# Mutating a helical minibinder against a pentapeptide repeat protein

The binder covers a surface of neighbouring loops on a pentapeptide repeat-containing protein from Oscillospiraceae, where exposed aromatic and aliphatic side chains lie among charged and polar ones. All structures and effects on binding described here are computed predictions, not laboratory measurements.

Target sequence: MRAAREQRPPALPAEPKLERELSEGLLEEEPGRYALGEADAVSGLLFRGVFPGLDFEEASFEGCVFEGMRLTGADLSKTGLTDLVFRRCDLSNASFSKAALTRVRFDDCKLVGADFSEGVLRDVRFSRCSLRYAQFFQAGLRAVRFEGCDLSGAAMQELKLRDLTLSECKLAGAELFHTKLAGVDFTTCETDGLVVAAEDLRGGVFTAAQAVGLARLLGIIIK

Starting binder, 63 residues: DEEEEEIEAFEALAEAYKAIILEAFQSGLISYEEKIRLSRDFVRGFRENPEGFRELYRLLYGR

This is the structural model for those sequences.
Amino acid sequence: MRAAREQRPPALPAEPKLERELSEGLLEEEPGRYALGEADAVSGLLFRGVFPGLDFEEASFEGCVFEGMRLTGADLSKTGLTDLVFRRCDLSNASFSKAALTRVRFDDCKLVGADFSEGVLRDVRFSRCSLRYAQFFQAGLRAVRFEGCDLSGAAMQELKLRDLTLSECKLAGAELFHTKLAGVDFTTCETDGLVVAAEDLRGGVFTAAQAVGLARLLGIIIK
Amino acid sequence: DEEEEEIEAFEALAEAYKAIILEAFQSGLISYEEKIRLSRDFVRGFRENPEGFRELYRLLYGR
């Protein structure tokens, strides 16, 4: 007799590949000098400053660090973003729509209402970020981790997932309708008011207490 | 600070709007496709005209 197969741990995101000197903060530039949809990749730079609303549409950034940036409303749609760290940035309402992110970290960032819809995220980590009402509609996520994040009210419908990990996240009211949740572990998260279809829950991992709250999807009245 | 108020306005308006369209969807008044369109239109609308949404926020919430 064979024991039931246990879920394998999801793959964790690979770390950004940065030059040592850049990682130590030796190069500082202002992104306004490099913005505006240029064909060539912007690489190997550390950015600081306040640049709300900048338009980086279709730009490419490689091996850069963005630290303490105020990029509210910035247009990063259709960008190629590779080997980047955003640290303590405000990217609220920024657009990463249709962007391709590979080995990117967001540490201690504000991403309220940020739009990742139709993006492709591979090896991306969000740590201690505010992602309230962030949009991930139809995003592809591979080896993506959210840890200590507030995803309350996030739009996460129609995700294509492989190796999604969640640790100590708030998912109150997050909308996961039409996202297959097999292998996703919610046991360390707050899931009150999770918007999900019952058929998509197959293979999702929840605590008993969380499962009681989800029983309403079956028409069960809980008193 | 205008950016702090902008984020505050977005969160308040998003919370209210999301609640309304979610209820409409769950009660069958709008389709799933319409709910998605309305959600995306809201986010795009805010990004394209944040000052207009800030003024709406001030009007609705007595700011």
């Amino acid at each position: 007799m064979r024991a039931a197969r246990e879920q394998r741990p999801p793959a964790l995101p690979a770390e950004p590949k940065l030059e040592r000197e850049l990682s130590e903060g030796l190069l500082e530039e202002e992104p306004g000098r490099y913005a505006l949809g240029e064909a060539d990749a912007v690489s190997g730079l550390l950015f600081r400053g306040v640049f709300p609303g900048l338009d980086f549409e279709e730009a490419s950034f490689e091996g850069c660090v963005f630290e303490g940036m105020r990029l509210t409303g910035a247009d990063l749609s259709k960008t190629g973003l590779t080997d980047l760290v955003f640290r303590r940035c405000d990217l609220s309402n920024a657009s990463f729509s249709k962007a391709a992110l590979t080995r990117v970290r967001f540490d201690d960032c504000k991403l309220v209402g940020a739009d990742f819809s139709e993006g492709v995220l591979r090896d991306v980590r969000f740590s201690r970020c505010s992602l309230r009402y962030a949009q991930f509609f139809q995003a592809g996520l591979r080896a993506v981790r959210f840890e200590g994040c507030d995803l309350s009210g996030a739009a996460m419908q129609e995700l294509k997932l492989r190796d999604l990990t969640l640790s100590e996240c708030k998912l109150a009211g997050a909308e996961l309708f039409h996202t297959k949740l097999a292998g996703v572990d919610f046991t360390t998260c707050e899931t009150d008011g999770l918007v999900v279809a019952a058929e998509d829950l197959r293979g999702g991992v929840f605590t008993a207490a969380q499962a009681v709250g989800l029983a309403r999807l079956l028409g069960i009245i809980i008193k | 600070d205008e950016e702090e108020e902008e984020i505050e306005a977005f969160e308040a308006l998003a919370e209210a709007y999301k609640a309304i369209i979610l209820e409409a969807f769950q009660s069958g008044l709008i389709s799933y496709e319409e709910k998605i369109r309305l959600s995306r239109d809201f986010v795009r609308g805010f990004r394209e005209n944040p000052e207009g949404f800030r003024e709406l926020y001030r009007l609705l919430y007595g700011r």

The binder's acidic N-terminal loop sits beside target R70. Helix 1 crosses target V112 and Y133 toward F177 and V195, and helix 2 returns from target E158 and E175, past Q135, to N93. Each trial applies several mutations to the incumbent, the best design so far, and is compared with it.

## The two helices and target Y133

Trial 1 combines K18S, L22V, Y32L and F46A, with a large predicted loss in binding. On helix 1, serine gives up the lysine's salt bridge to target E175, and valine only grazes target V195. On helix 2, leucine still meets target H178 but cannot hydrogen-bond to E158, while alanine loses target N93. The smaller side chains probably leave too much of the surface unengaged.

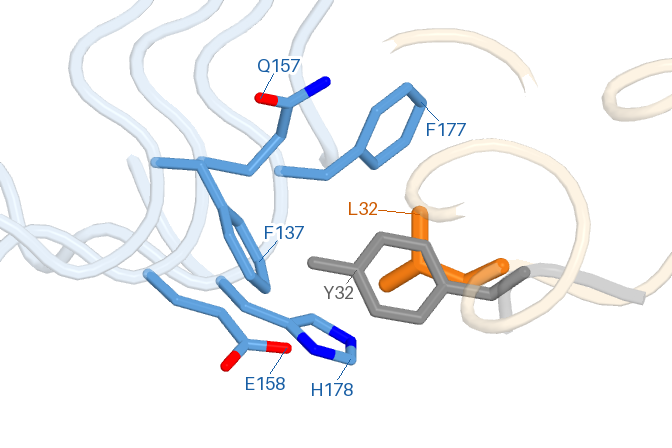
Binder Y32L is shown near target E158, F177 and H178, with the old side chain gray, the new one orange and target residues blue. The close-ups each come from a single predicted structure, whose polar contacts are dashed; a bond that most other predictions lack is treated as absent in the text.

Trial 2 introduces E4D, K18F, V43Y and R44E and yields a predicted gain. Binder D4 forms a salt bridge with target R70, despite the like charge of target D90 nearby. Binder F18 sacrifices the bridge to target E175 but stays against Y133. Binder Y43 keeps the valine's contact with target Q135 and also reaches Y133, packing against it and hydrogen-bonding to its backbone. Binder E44 makes no lasting contact. Aromatic packing around target Y133 plausibly helps, although no mutation is isolated. All four are carried forward.

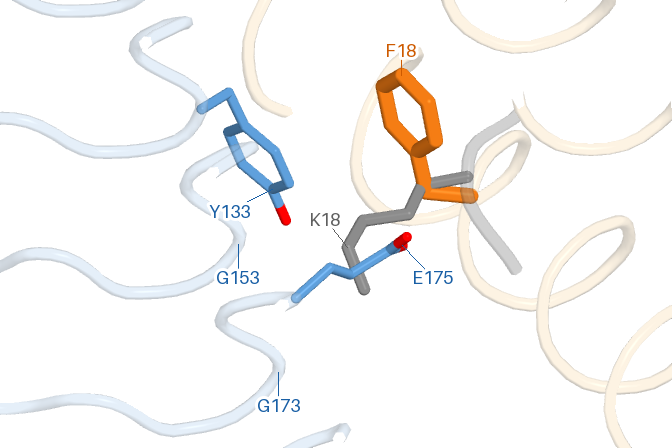
Binder K18F is shown with target Y133, G153, G173 and E175.

In trial 3, I7H, F10L, E11A and E15M bring a large predicted loss. Binder H7 and L10 leave the patch around target V112 for T72, and the pose shifts. Alanine removes the salt bridge to target R132. Binder M15 picks up target V112, R132 and Y133, apparently without making up for the displacement of helix 1.

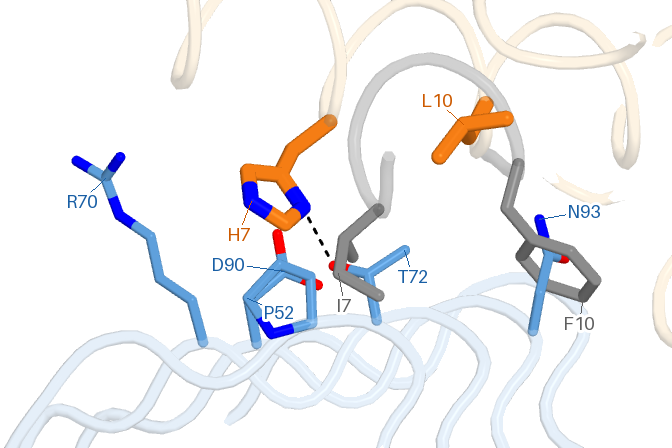
Binder I7H and F10L appear near target R70, T72 and N93, with the old binder laid onto the new pose.

Trial 4 makes D4T, E11Q, E15W and R40I, and the predicted loss is large. Neutralising binder positions 4 and 11 removes the salt bridge to target R70 and reduces the one to R132 to a hydrogen bond. The tryptophan only brushes target Y133, the isoleucine finds no stable partner, and the pose moves. Those charge pairs may help to position helix 1.

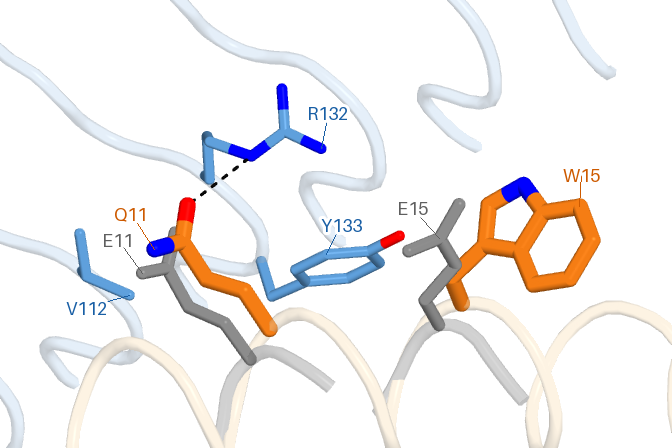
Binder E11Q and E15W are shown with target V112, R132 and Y133.

F10S, E15Y, L22G and F25V give trial 5 a large predicted loss. The variant cannot be placed reliably, so its contacts are unknown. In the incumbent, F10 covers target V112, G113 and Y133, while binder L22 and F25 meet target V195 and F177, respectively. Stripping away this nonpolar bulk is a likely cause, and glycine may also destabilise helix 1.

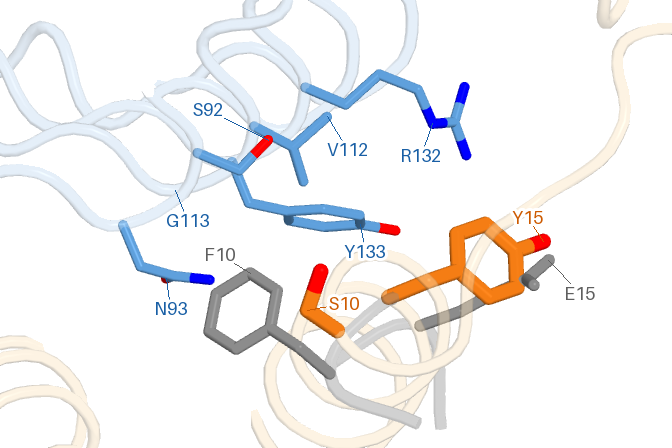
Binder F10S and E15Y, laid onto the earlier design's pose, appear near target V112, G113, R132 and Y133.

Trial 6, with A14N, F18R, F25L and F46Y, also produces a large predicted loss. Binder R18 regains the original lysine's links to target E175 and the G173 backbone, and the other mutated residues keep their target partners, Y133, F177 and N93. The contacts do not explain this result.

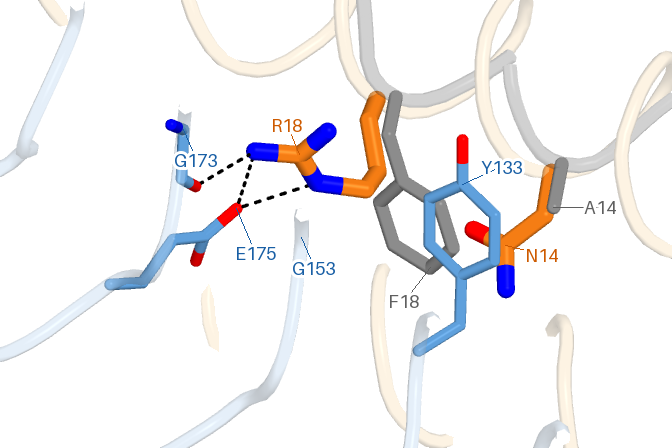
Binder F18R and A14N are shown with target Y133, G173 and E175.

## The flanks near target N93 and V195

For E3R, F10I, R40K and F46I in trial 7, the outcome is a large predicted loss. Reversing the charge at binder position 3 breaks its salt bridge with target R70. Binder I10 touches target N93 and V112 but not Y133, which also loses its contact with binder F18. Binder I46 scarcely reaches target N93. New contacts, from binder K40 to target F137 and binder R47 to target D115, seem unable to replace the aromatic packing.

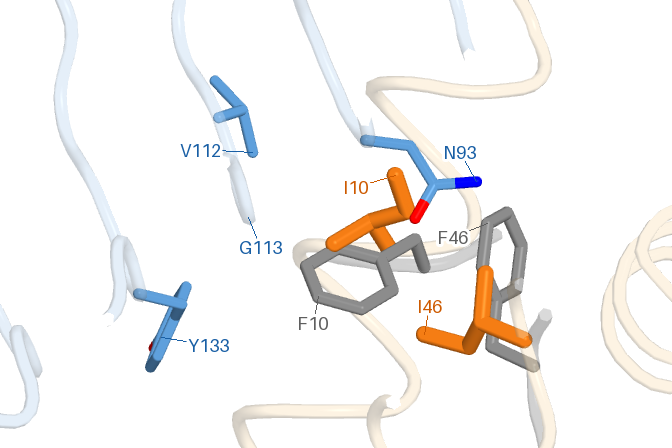
Binder F10I and F46I are shown with target N93, V112, G113 and Y133.

Trial 8 tests D1M, E15F, L22F and Y43K and returns a large predicted loss. Methionine rests against target R70 but lacks the aspartate's complementary charge. Binder K43 loses the tyrosine's backbone hydrogen bond and most of its packing at target Y133 and Q135. Neither phenylalanine finds a new partner, so the cost plausibly arises at binder positions 1 and 43.

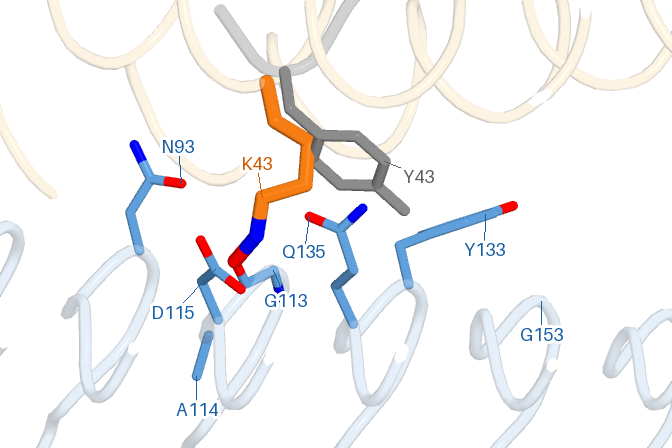
Binder Y43K is shown with nearby target residues, including Y133 and Q135.

E3W, E15A, Y43S and F46T in trial 9 lead to a large predicted loss. Tryptophan retains the contact with target P52 but not the salt bridge to R70. Serine is too short to reproduce the tyrosine's hold on target Y133, and binder F10 loses that residue too. Binder A15 now packs against it and binder T46 hydrogen-bonds to target N93, but these appear to be poor compensation.

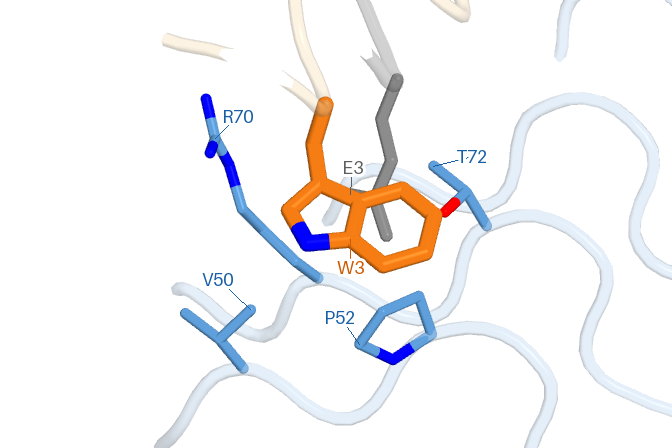
Binder E3W is shown with target V50, P52, R70 and T72.

Trial 10 carries E15I, L22W, K35Y and F46H, at a large predicted loss. Packing actually spreads: isoleucine meets target Y133, tryptophan spans F177 and V195, and histidine stays on N93. Binder Y35 exchanges a salt bridge with target E175 for a hydrogen bond and packing. Leaving that acid without a positive partner may matter, but the contacts do not clearly account for so large an effect.

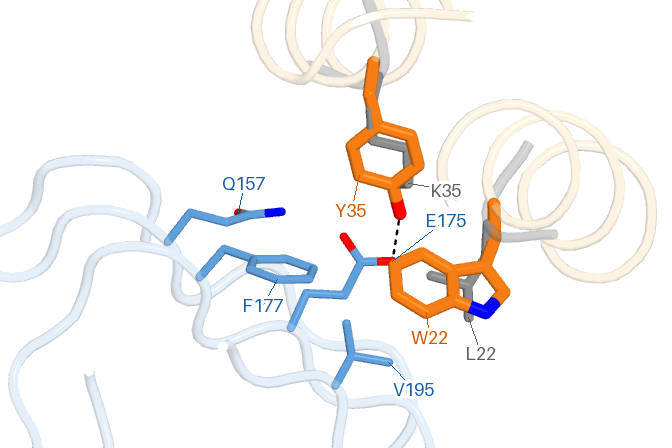
Binder L22W and K35Y are shown with target E175, F177 and V195.

## The charged sites at target R70, R132 and E175

Trial 11 joins D1M, I7T, E11M and K35Y, resulting in a predicted loss. Binder positions 1, 11 and 35 give up their salt bridges to target R70, R132 and E175, although M11 and Y35 remain in contact with their partners. The smaller binder T7 keeps target V112 but loses S92. Weaker charge pairing and thinner packing could both contribute.

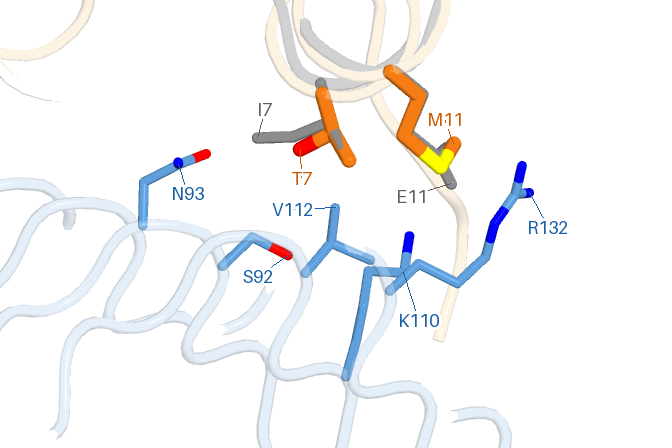
Binder I7T and E11M are shown with target S92, V112 and R132.

With E2I, E11M, K35H and S39R, trial 12 gives a predicted gain. Binder positions 2 and 39 previously had no stable contacts. Now I2 lies against target G73 and N93, and its backbone hydrogen-bonds to target R70 and T72. Binder R39 reaches the target G153 backbone and forms a salt bridge with E175, to which binder H35 hydrogen-bonds. Binder M11 trades its salt bridge for packing across target V112, R132 and Y133.

E11M also occurs in trial 11, so it does not ensure a gain. The difference may be that the N-terminal loop is better attached here and that arginine takes over the charge pairing of binder K35. The variant becomes the incumbent, with all four mutations.

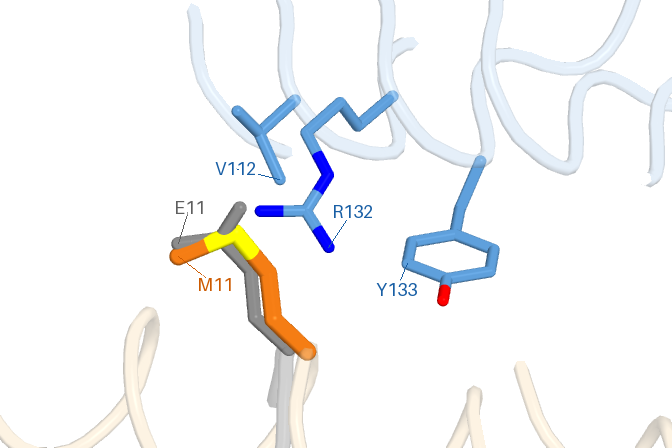
Binder E11M is shown with target V112, R132 and Y133.

Trial 13 applies F10H, M11I, Y32E and R39L, and a large predicted loss follows. No dependable pose emerges. The mutations alter the binder residues covering target V112 and Y133, remove the arginine paired with target E175, and put an acid where tyrosine hydrogen-bonded to target E158. Charge repulsion there is one possible contributor.

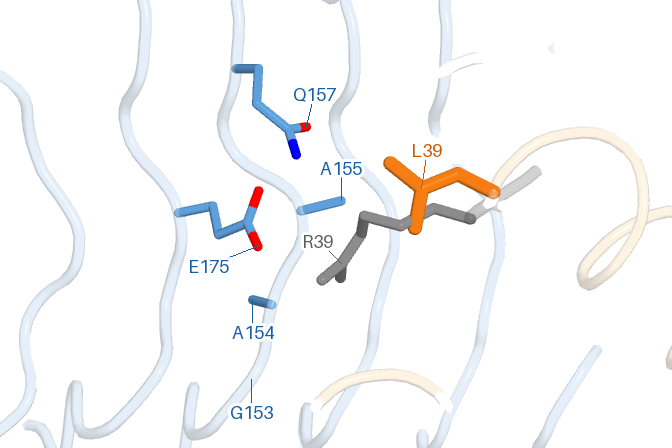
Binder R39L, laid onto the earlier design's pose, appears near target G153, Q157 and E175.

D1N, I7R, Y32N and R40L in trial 14 likewise cause a large predicted loss. The placement is again uncertain, leaving only the old contacts as a guide. Binder D1 pairs with target R70, I7 fits against target T72, S92 and V112, Y32 spans target E158, F177 and H178, and R40 rests on target F137. Arginine may suit the isoleucine's site poorly, and asparagine probably lacks the tyrosine's reach.

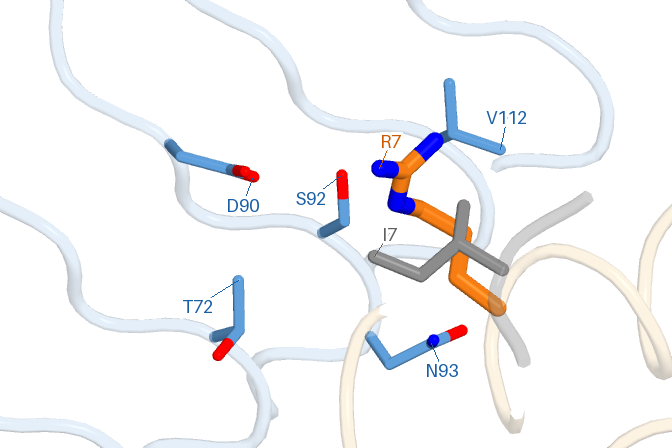
Binder I7R is shown with target T72, S92 and V112.

Trial 15 makes E3A, D4E, Q26E and R47K, leaving predicted binding essentially unchanged. The longer acid at binder position 4 switches its salt bridge from target R70 to K110. Binder positions 3 and 26 remain marginal, and K47 drops the arginine's hydrogen bonds to the target backbone at G73 and N93. These positions seem tolerant of such changes, unless their effects cancel. The incumbent stays.

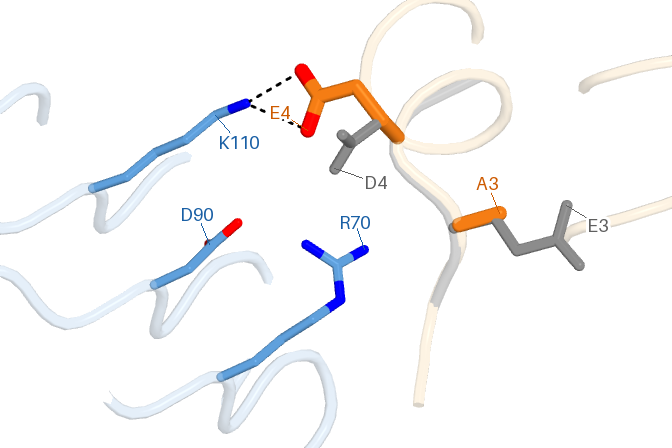
Binder D4E and E3A are shown with target R70, D90 and K110.

In trial 16, E3D, E15R, R39T and F46R incur a large predicted loss. Threonine falls short of target G153 and E175, and binder R15 brings a positive charge close to target R132. Binder R46 stays on target N93. Although binder D3 gains a salt bridge to target R70, binder D1 and I2 lose their hydrogen bonds there or at target T72. Both repulsion and lost anchoring are plausible causes.

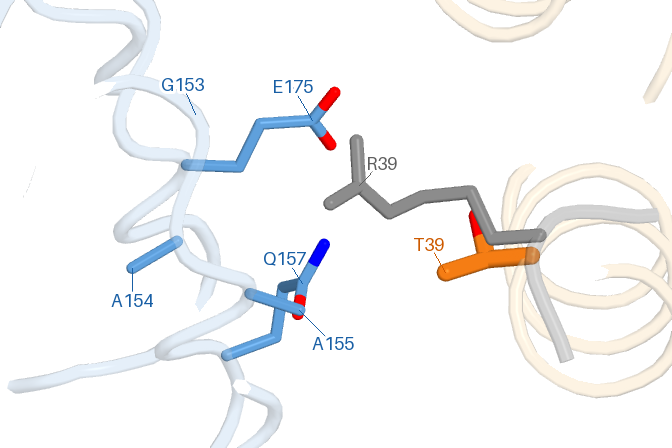
Binder R39T is shown with target G153, A155 and E175.

Trial 17 combines E3D, M11Y, R39I and Y43N for a predicted loss. Binder D3 remains peripheral, while Y11 hydrogen-bonds to target R132 but leaves V112. Isoleucine cannot make the arginine's polar links to target G153 and E175, and asparagine keeps target Q135 without Y133. This fits the other substitutions at binder positions 39 and 43, where both reach and chemistry appear to matter.

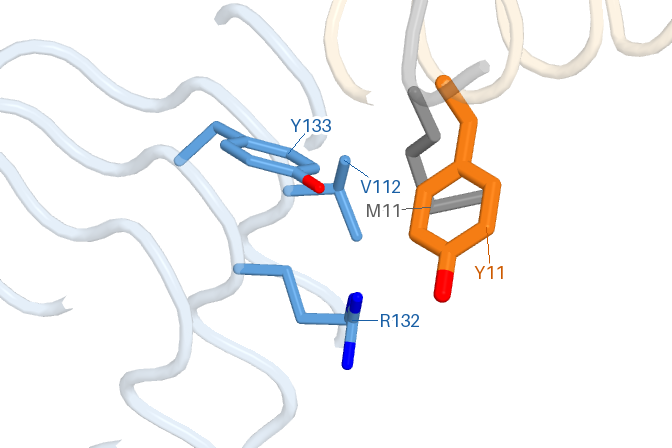
Binder M11Y is shown with target V112, R132 and Y133.

## The interface as a whole

The best design is that of trial 12, carrying E2I, E4D, E11M, K18F, K35H, S39R, V43Y and R44E. It shows a large predicted gain over the start, with a confidently modelled interface.

Final binder: DIEDEEIEAFMALAEAYFAIILEAFQSGLISYEEHIRLRRDFYEGFRENPEGFRELYRLLYGR

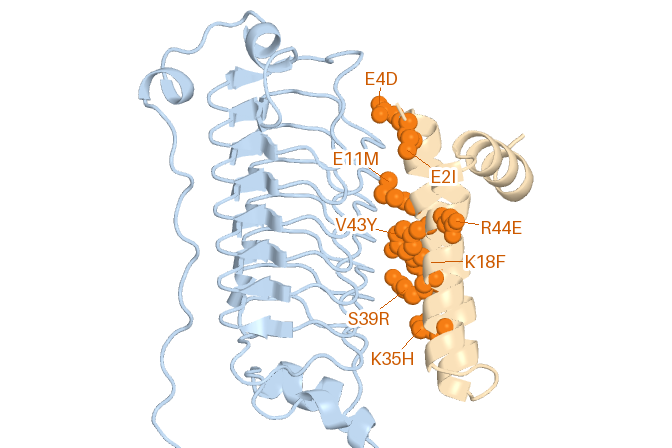
The whole final complex is shown with the target pale blue, the binder pale orange and side chains that differ from the start as orange spheres.

Because the mutations come in groups, preferences at single positions are inferences. The predictions favor nonpolar cover over target V112 and Y133, supplied by binder I7, F10, M11, A14 and F18, together with a tyrosine at binder position 43 that hydrogen-bonds to the target backbone. At target E175, they favor a long, positive side chain such as binder R39, beside a hydrogen-bonding H35. Near target R70, they favor acids at binder positions 1 and 4, with I2 attached through both backbone and side chain. Binder L22, F25 and Y32 provide bulk around target F177, as binder F46 does at target N93.

The predictions disfavor combinations that shrink these aromatic residues, put polar side chains at binder positions 7 or 10, leave target E175 without a positive partner, or place a positive charge beside target R132. Extra bulk at binder positions 15 and 22 brings no predicted benefit in any combination tried.